The binder covers a mostly helical surface of L-2-amino-thiazoline-4-carboxylic acid hydrolase from Desulfarculaceae, where a strip of nonpolar side chains runs between charged and polar ones.

Target: MNVNQVPLLVRREIEATVLAQVYEVLKKRLGQEEALAAMTQMVEHTAEEAGKAFAAESKTGPSLEHFATIWDRLMAVPGSLETEGYELGRDRMSLTVTGCGYLKLYEKMGLAPELLPVLSCCRDFAFARGYSPKLHLERPTFIGQGDELCQFDYTWQEDLIA

The starting design, an 83-residue minibinder, meets this surface mainly with its first two helices.

Starting design: GESVSELIIRMIIRVFRLLYRLMNSNGKSYKEVKELIKEIYELIAEQFGGEDDDRFLEEFQEFLEDFDFDYDDFDDFFDRFFH

Co-folded model of the target and the binder:
Amino acid sequence: MNVNQVPLLVRREIEATVLAQVYEVLKKRLGQEEALAAMTQMVEHTAEEAGKAFAAESKTGPSLEHFATIWDRLMAVPGSLETEGYELGRDRMSLTVTGCGYLKLYEKMGLAPELLPVLSCCRDFAFARGYSPKLHLERPTFIGQGDELCQFDYTWQEDLIA
Amino acid sequence: GESVSELIIRMIIRVFRLLYRLMNSNGKSYKEVKELIKEIYELIAEQFGGEDDDRFLEEFQEFLEDFDFDYDDFDDFFDRFFH
């Protein structure tokens, strides 16, 4: 069975429906702060595992060039992301997200505003962390906190011991 | 290949498995986690339980009601749905 054949935006919609109910119960029972922390940990765990799985797909091992192909996959999902400024160098990669279909979807679903960046934006660092300890992400701006754009700046540190 | 019902069931299973492990690692007892999951399940069943009486939803309800479980029992239940 190939669950990954369902477009990612659709998978996120179904997942968000479930996670919204989880959040509301946790908030009622534990309070908002603890509920958001639990939601963040669950989403980050999933993203970190996805990063590890993506790294394992590389037959020659993790690399910045291989990592960059995840963005080809993400941008191929209809309605998901609008991007510009893609650059890939020897030890750096960068791009700008100018529109985030995931956040727009969650807003349309009427989810609690404090939950939106948890369901989407926190995944980015965890995915990079799961992919490789040599891969580091800086994201000085992102739409989920109210900025106009998400700036993604990745660096690859070859000096770490393999 | 996969029906919408199967996708929904797999998402629910994944979410509950993660929630269970997370709450337990944060010091919540099995009983507290069971009560949380049961309450969440009832809300989810209202959202997704329309015309489709999913096998998972029925079996999970029975598991929560009729079973005094520990970590191994809980993980074993969810593993049956992932194969």

All structures and outcomes here come from comparing computed predictions, with nothing measured. Each round mutates the parent sequence, the best design so far, and only improvements are carried forward. Mutated residues always belong to the binder.

Round 1 tries R10V+I40V+F77R. R10 touches target M1 and V3, I40 meets target V22 and V25, and F77 has no steady contact. Is this variant predicted to be a stronger binder than the parent sequence?

Result: No, weaker. It cannot be placed reliably on the target, and the three mutations cannot be judged separately.

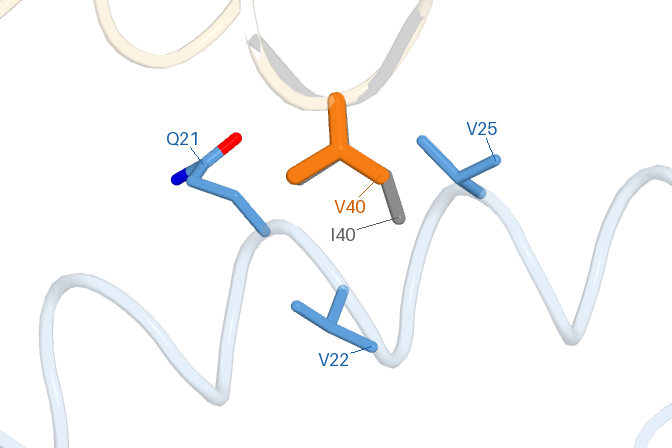
I40V is shown with the old side chain gray, the new one orange, and target Q21, V22 and V25 blue. The close-ups each come from a single predicted structure, whose polar contacts are dashed; the text goes by what most predictions agree on, which may be fewer bonds.

Round 2 changes helix 2, where L36 rests against target L26 and R29, and Q47 grazes target T17 and Q21. Does L36F+Q47A bring stronger predicted binding?

Result: No, modelled binding weakens greatly. No dependable binding mode emerges, perhaps because a rigid ring fits poorly where leucine sat.

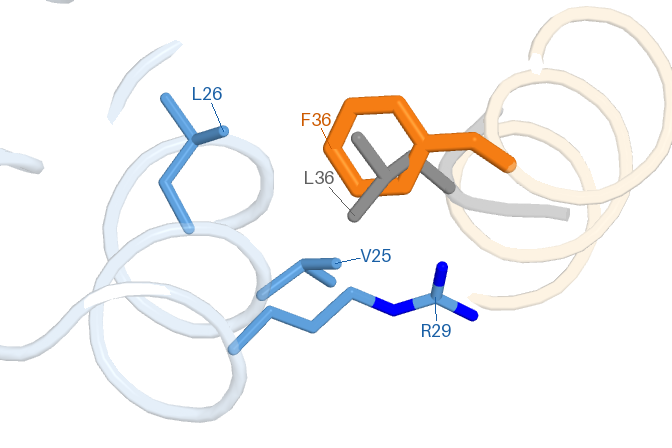
L36F is shown with target V25, L26 and R29.

Round 3 tries L19I+I40A. Binder L19 contacts target L26 and M42, while I40 contacts target V22 and V25. True or false: the variant is expected to outperform the parent sequence.

Result: False, it falls far behind. Its placement is uncertain; reshaping one nonpolar side chain and shortening another probably loosens the packing of both helices.

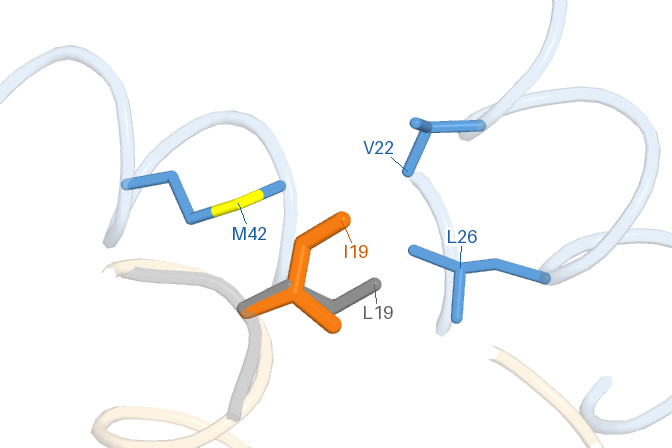
L19I appears beside target V22, L26 and M42.

Round 4 tries R10V+K28N. R10 lies against target M1 and V3, and binder K28, in a loop, forms a salt bridge with target E34. Is the variant a stronger binder in the prediction?

Result: No, weaker. V10 reaches only target V3, and N28 has no lasting partner. Either the reduced packing or the missing charge pair could be responsible.

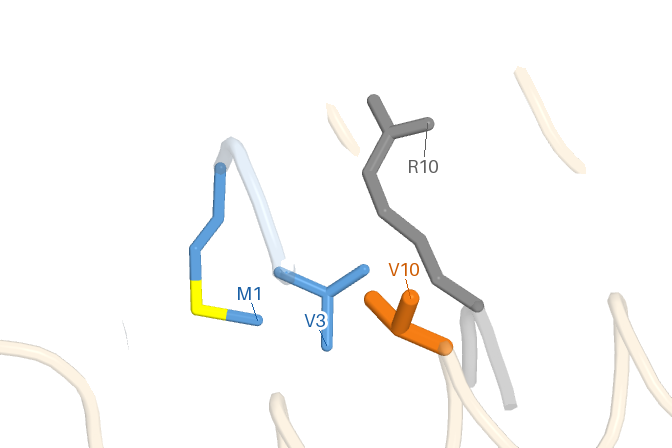
R10V is drawn with target M1 and V3.

Round 5 alters V4 and E6 in helix 1, neither in steady contact with the target. Does V4R+E6D strengthen predicted binding?

Result: Yes, stronger binding is predicted, and this becomes the parent sequence. R4 forms a salt bridge with target E13, while D6 has no steady partner. The charge pair may help, although neither mutation is tested alone.

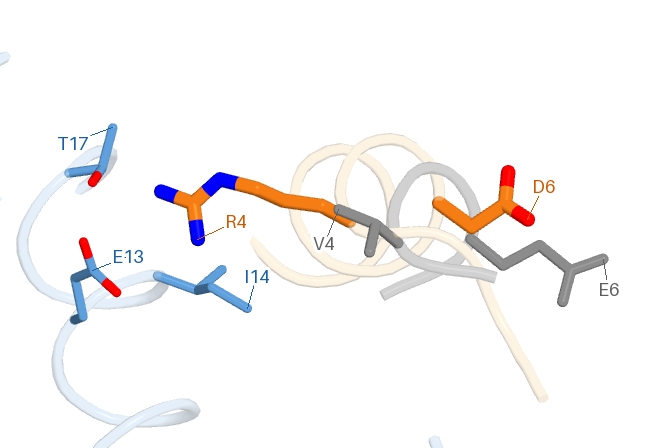
V4R+E6D is shown with target E13, I14 and T17.

Round 6 tries K28E+E35L. Binder K28 pairs with target E34, and E35 brushes target R29. True or false: the variant is predicted to bind better than the parent sequence.

Result: False, it does far worse. The complex is poorly defined, plausibly because an attraction to target E34 becomes a repulsion.

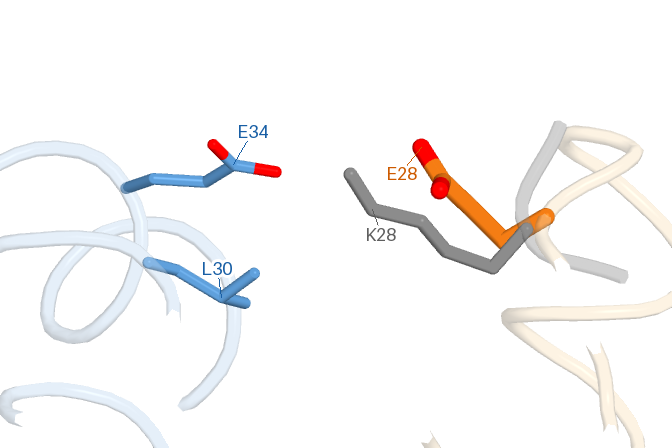
K28E, overlaid on the parent's pose, appears with target L30 and E34.

Round 7 tries M11K+L19D+F48L. M11 touches target I14, E15 and V18; binder L19 meets target L26 and M42; F48 meets target T17. Is this a stronger predicted binder?

Result: No, far weaker, with no trustworthy placement. Burying aspartate among nonpolar side chains is costly, making L19D a likely contributor.

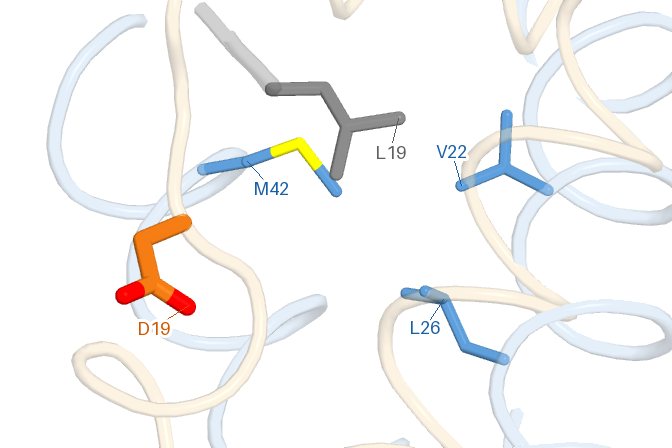
L19D, overlaid on the parent's pose, appears with target V22, L26 and M42.

Round 8 changes G1, which lacks a steady contact, and L36, which leans on target L26 and R29. Does G1D+L36K improve modelled binding?

Result: No, it drops sharply, and the binder's position is unresolved. Lysine probably suits neither the target's nonpolar L26 nor its positive R29.

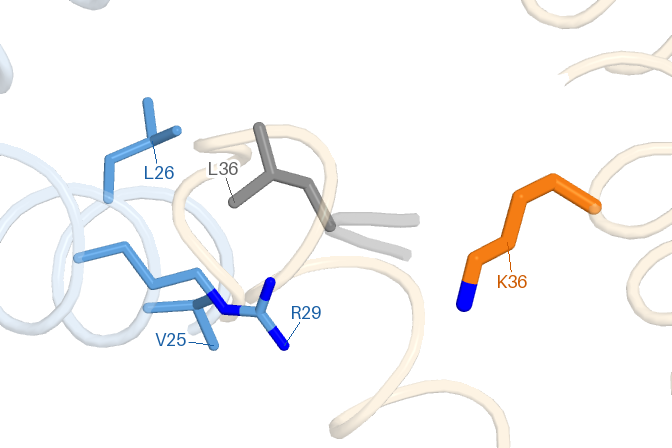
L36K, overlaid on the parent's pose, appears with target V25, L26 and R29.

Round 9 tries R4K+E39M. R4 pairs with target E13, while E39, in helix 2, touches target V25 and forms salt bridges with target K28 and R29. True or false: the variant is expected to beat the parent sequence.

Result: False, it trails badly and cannot be positioned with confidence. R4K preserves a charge whereas E39M removes one, so the latter is the likelier cause.

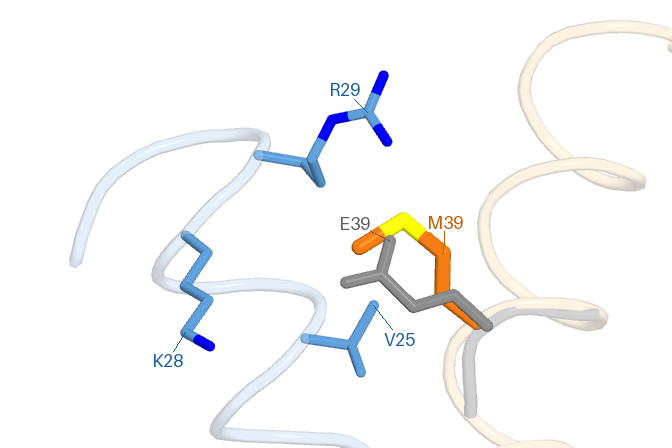
E39M is drawn with target V25, K28 and R29.

Round 10 tries E39N+Q47R. E39 bridges to target K28 and R29, and Q47 skims target T17 and Q21. Is the variant computed to be a stronger binder?

Result: No, much weaker, with no convincing complex. Asparagine is polar but neutral, suggesting that polarity cannot replace the charge, though Q47R may also hurt.

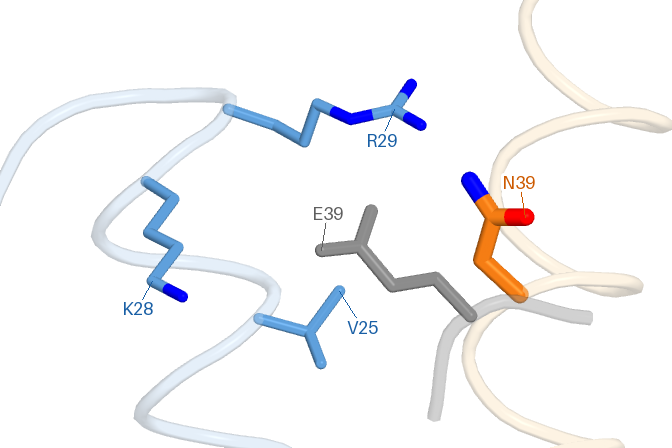
E39N appears beside target V25, K28 and R29.

Round 11 changes V15, which contacts target V18 and L19, and I40, which contacts target Q21, V22 and V25. Does V15L+I40A bring stronger predicted binding?

Result: No, modelled binding weakens. L15 keeps the same partners, but A40 retains only target V22. Alanine is probably too short to fill this space.

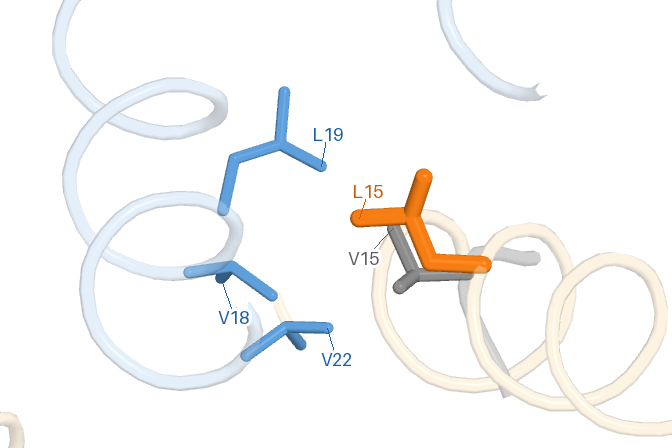
V15L is shown with target V18, L19 and V22.

Round 12 tries M11T+V15T+N26R along helix 1. M11 meets target I14, E15 and V18; V15 meets target V18 and L19; N26 just reaches target Q41. True or false: the variant is predicted to outperform the parent sequence.

Result: True, and all three mutations are kept. T11 retains methionine's partners, and T15 holds only target V18. R26 forms a salt bridge with target E34, lies against target A38 and hydrogen-bonds to target Q41. These additions could explain the gain, but the threonines' share is unknown.

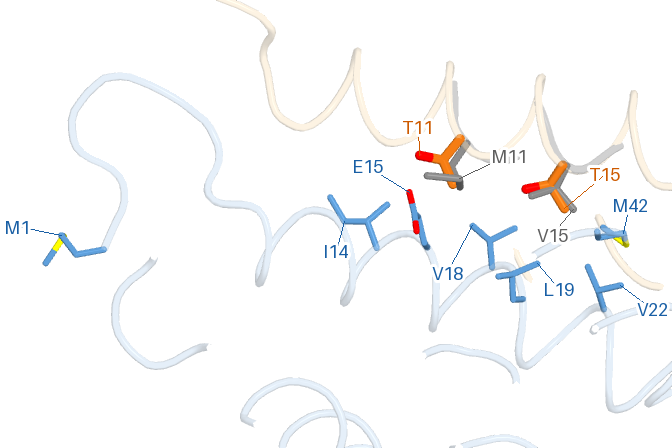
M11T+V15T is drawn with target residues including I14, E15, V18 and L19.

Round 13 tries K28L+E39F. Binder K28 now only grazes target L30 and E34, while E39 still meets target V25, K28 and R29. Is this variant expected to bind more strongly?

Result: No, far more weakly, and its placement is unreliable. Removing the acid that faces two positive residues is again the probable problem.

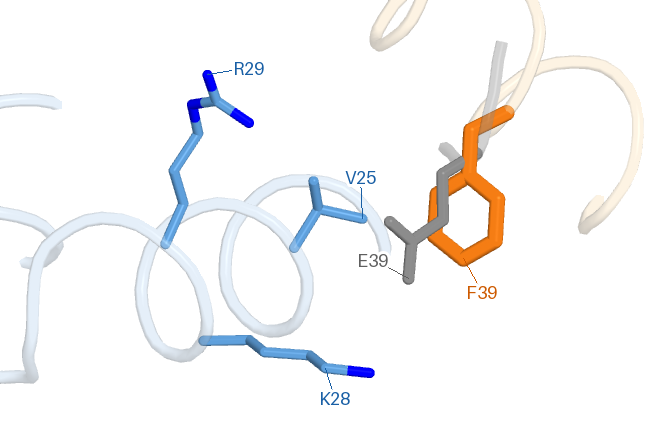
E39F is shown with target V25, K28 and R29.

Round 14 changes S3, which has no regular partner, and I40, which touches target Q21, V22 and V25. Does S3P+I40V strengthen computed binding?

Result: Yes, predicted binding improves, giving a new parent sequence. P3 meets target M1, V40 keeps target V22 and V25, and binder L7 and M23 gain contact with target V3 and L26, respectively. Proline often suits the start of a helix, and valine seems large enough at position 40, though neither can be credited alone.

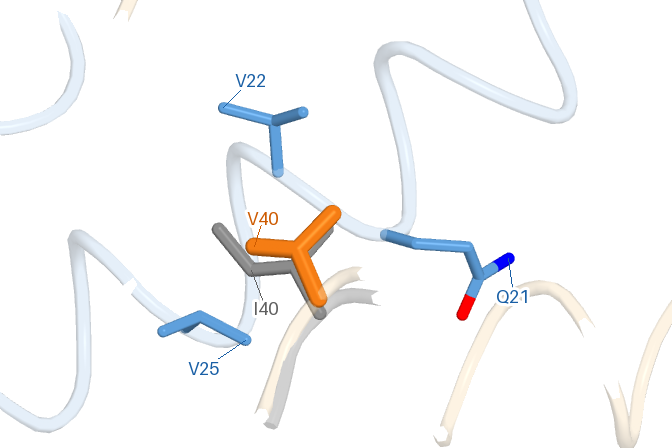
I40V appears with target Q21, V22 and V25.

Round 15 tries L22F+F78L. L22, in helix 1, sits against target A38, Q41 and M42; F78, in helix 4, has no steady contact. True or false: the variant is predicted to surpass the parent sequence.

Result: False, it underperforms. F22 trades target A38 for H45, and L78 gains no partner. The ring may fit less well, or F78L may disturb the binder's fold.

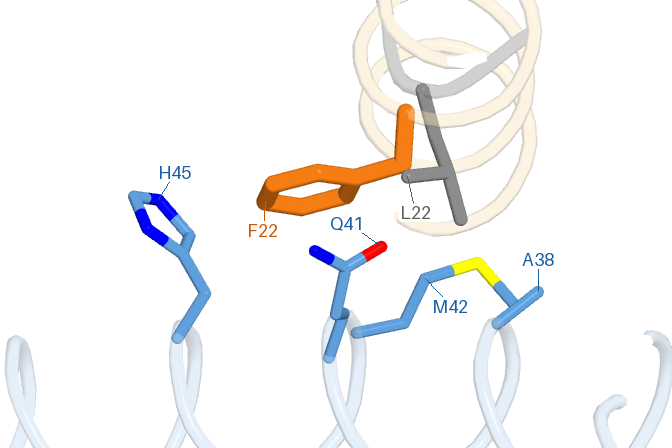
L22F is drawn with target A38, Q41, M42 and H45.

Round 16 tries D6W+I12W+L43T. D6 lightly touches target V3, I12 contacts target V18, and L43 contacts target Q21. Is the variant a stronger predicted binder?

Result: No, far weaker. W12 and T43 keep those partners, while W6 has none. Binder R10 gains a hydrogen bond to the backbone of target M1, but binder L7, M23 and F48 lose contact with target R11, L26 and V18, respectively. Bulky tryptophan may shift the helices.

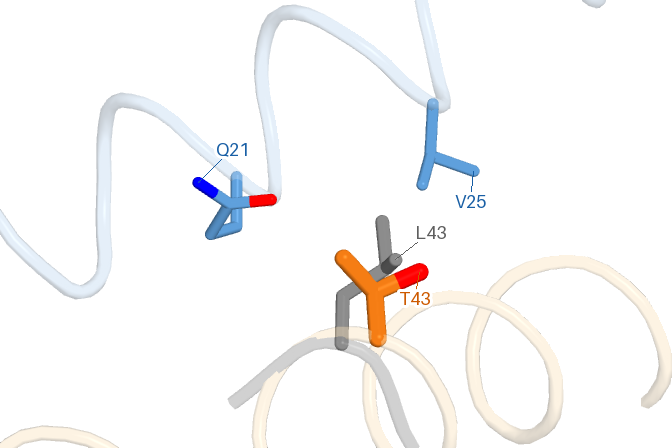
L43T is shown with target Q21 and V25.

Round 17 changes I12, which rests on target V18, and L22, which meets target A38, Q41 and M42. Does I12S+L22F improve predicted binding?

Result: No, it weakens. S12 scarcely reaches target V18, and F22 again swaps target A38 for H45. Binder T15 gains contact while M23, L36 and F48 lose some, suggesting a looser fit.

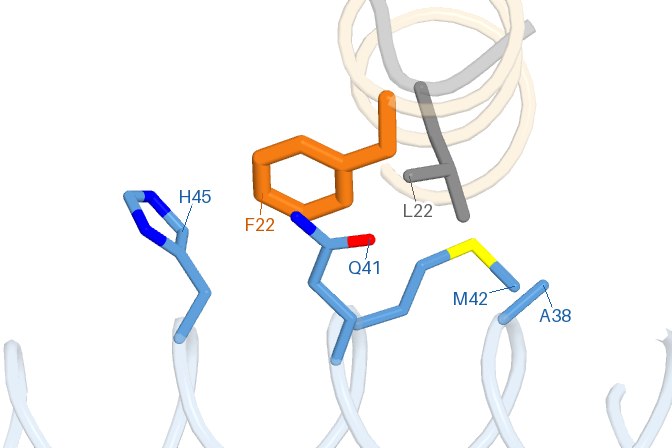
L22F appears beside target A38, Q41, M42 and H45.

Round 18 tries M23L+Q47K. M23 contacts target L26, and Q47 contacts target T17. True or false: the variant is expected to bind better than the parent sequence.

Result: False, it falls behind. K47 touches target T17 and Q21, but L23 hardly reaches target L26, and binder P3 loses target M1. Methionine's longer reach may matter.

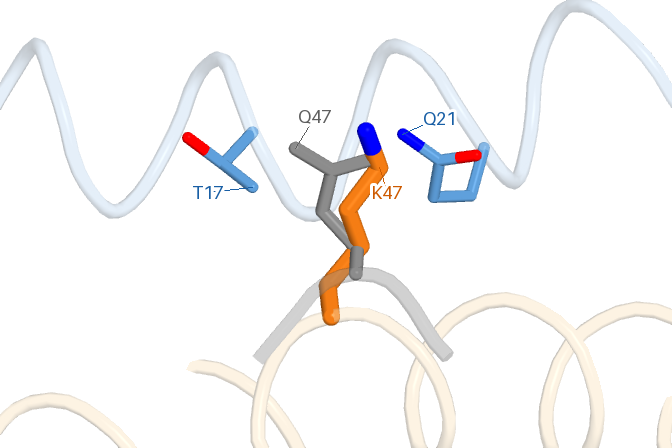
Q47K is drawn with target T17 and Q21.

The best design comes from round 14. It carries S3P+V4R+E6D+M11T+V15T+N26R+I40V and is predicted to bind far better than the start, with a confidently modelled interface.

Final design: GEPRSDLIIRTIIRTFRLLYRLMNSRGKSYKEVKELIKEVYELIAEQFGGEDDDRFLEEFQEFLEDFDFDYDDFDDFFDRFFH

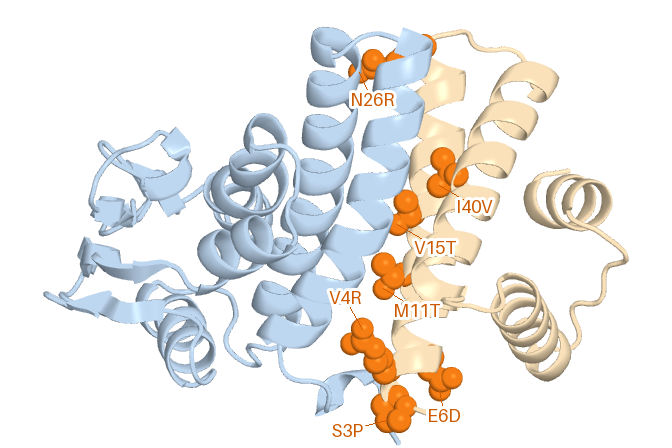
The final complex shows the target in pale blue and the binder in pale orange, with mutated side chains as orange spheres.

The predictions favor a binder that covers the target's V18, V22, V25, L26 and M42 with moderately sized nonpolar side chains: leucine at binder positions 19, 22 and 36, isoleucine at 12, methionine at 23, and valine or isoleucine at 40. Binder P3 and L7 extend this packing toward the target's N-terminus, F48 covers target T17 and V18, and threonine is accepted at 11 and 15.

Around that strip, they favor complementary charges: glutamate at binder position 39 facing target K28 and R29, and arginine at 26 facing target E34. Arginine at 4 also accompanies a gain, although in the final complex it rests on target I14, while binder R14 pairs with target E15.

Because mutations always come in groups, the cautions are inferences. The predictions disfavor removing the charge at binder position 39, placing charges at 19 or 36, putting an acid at 28, shrinking 40 to alanine, and introducing aromatic rings at 12, 22 or 36.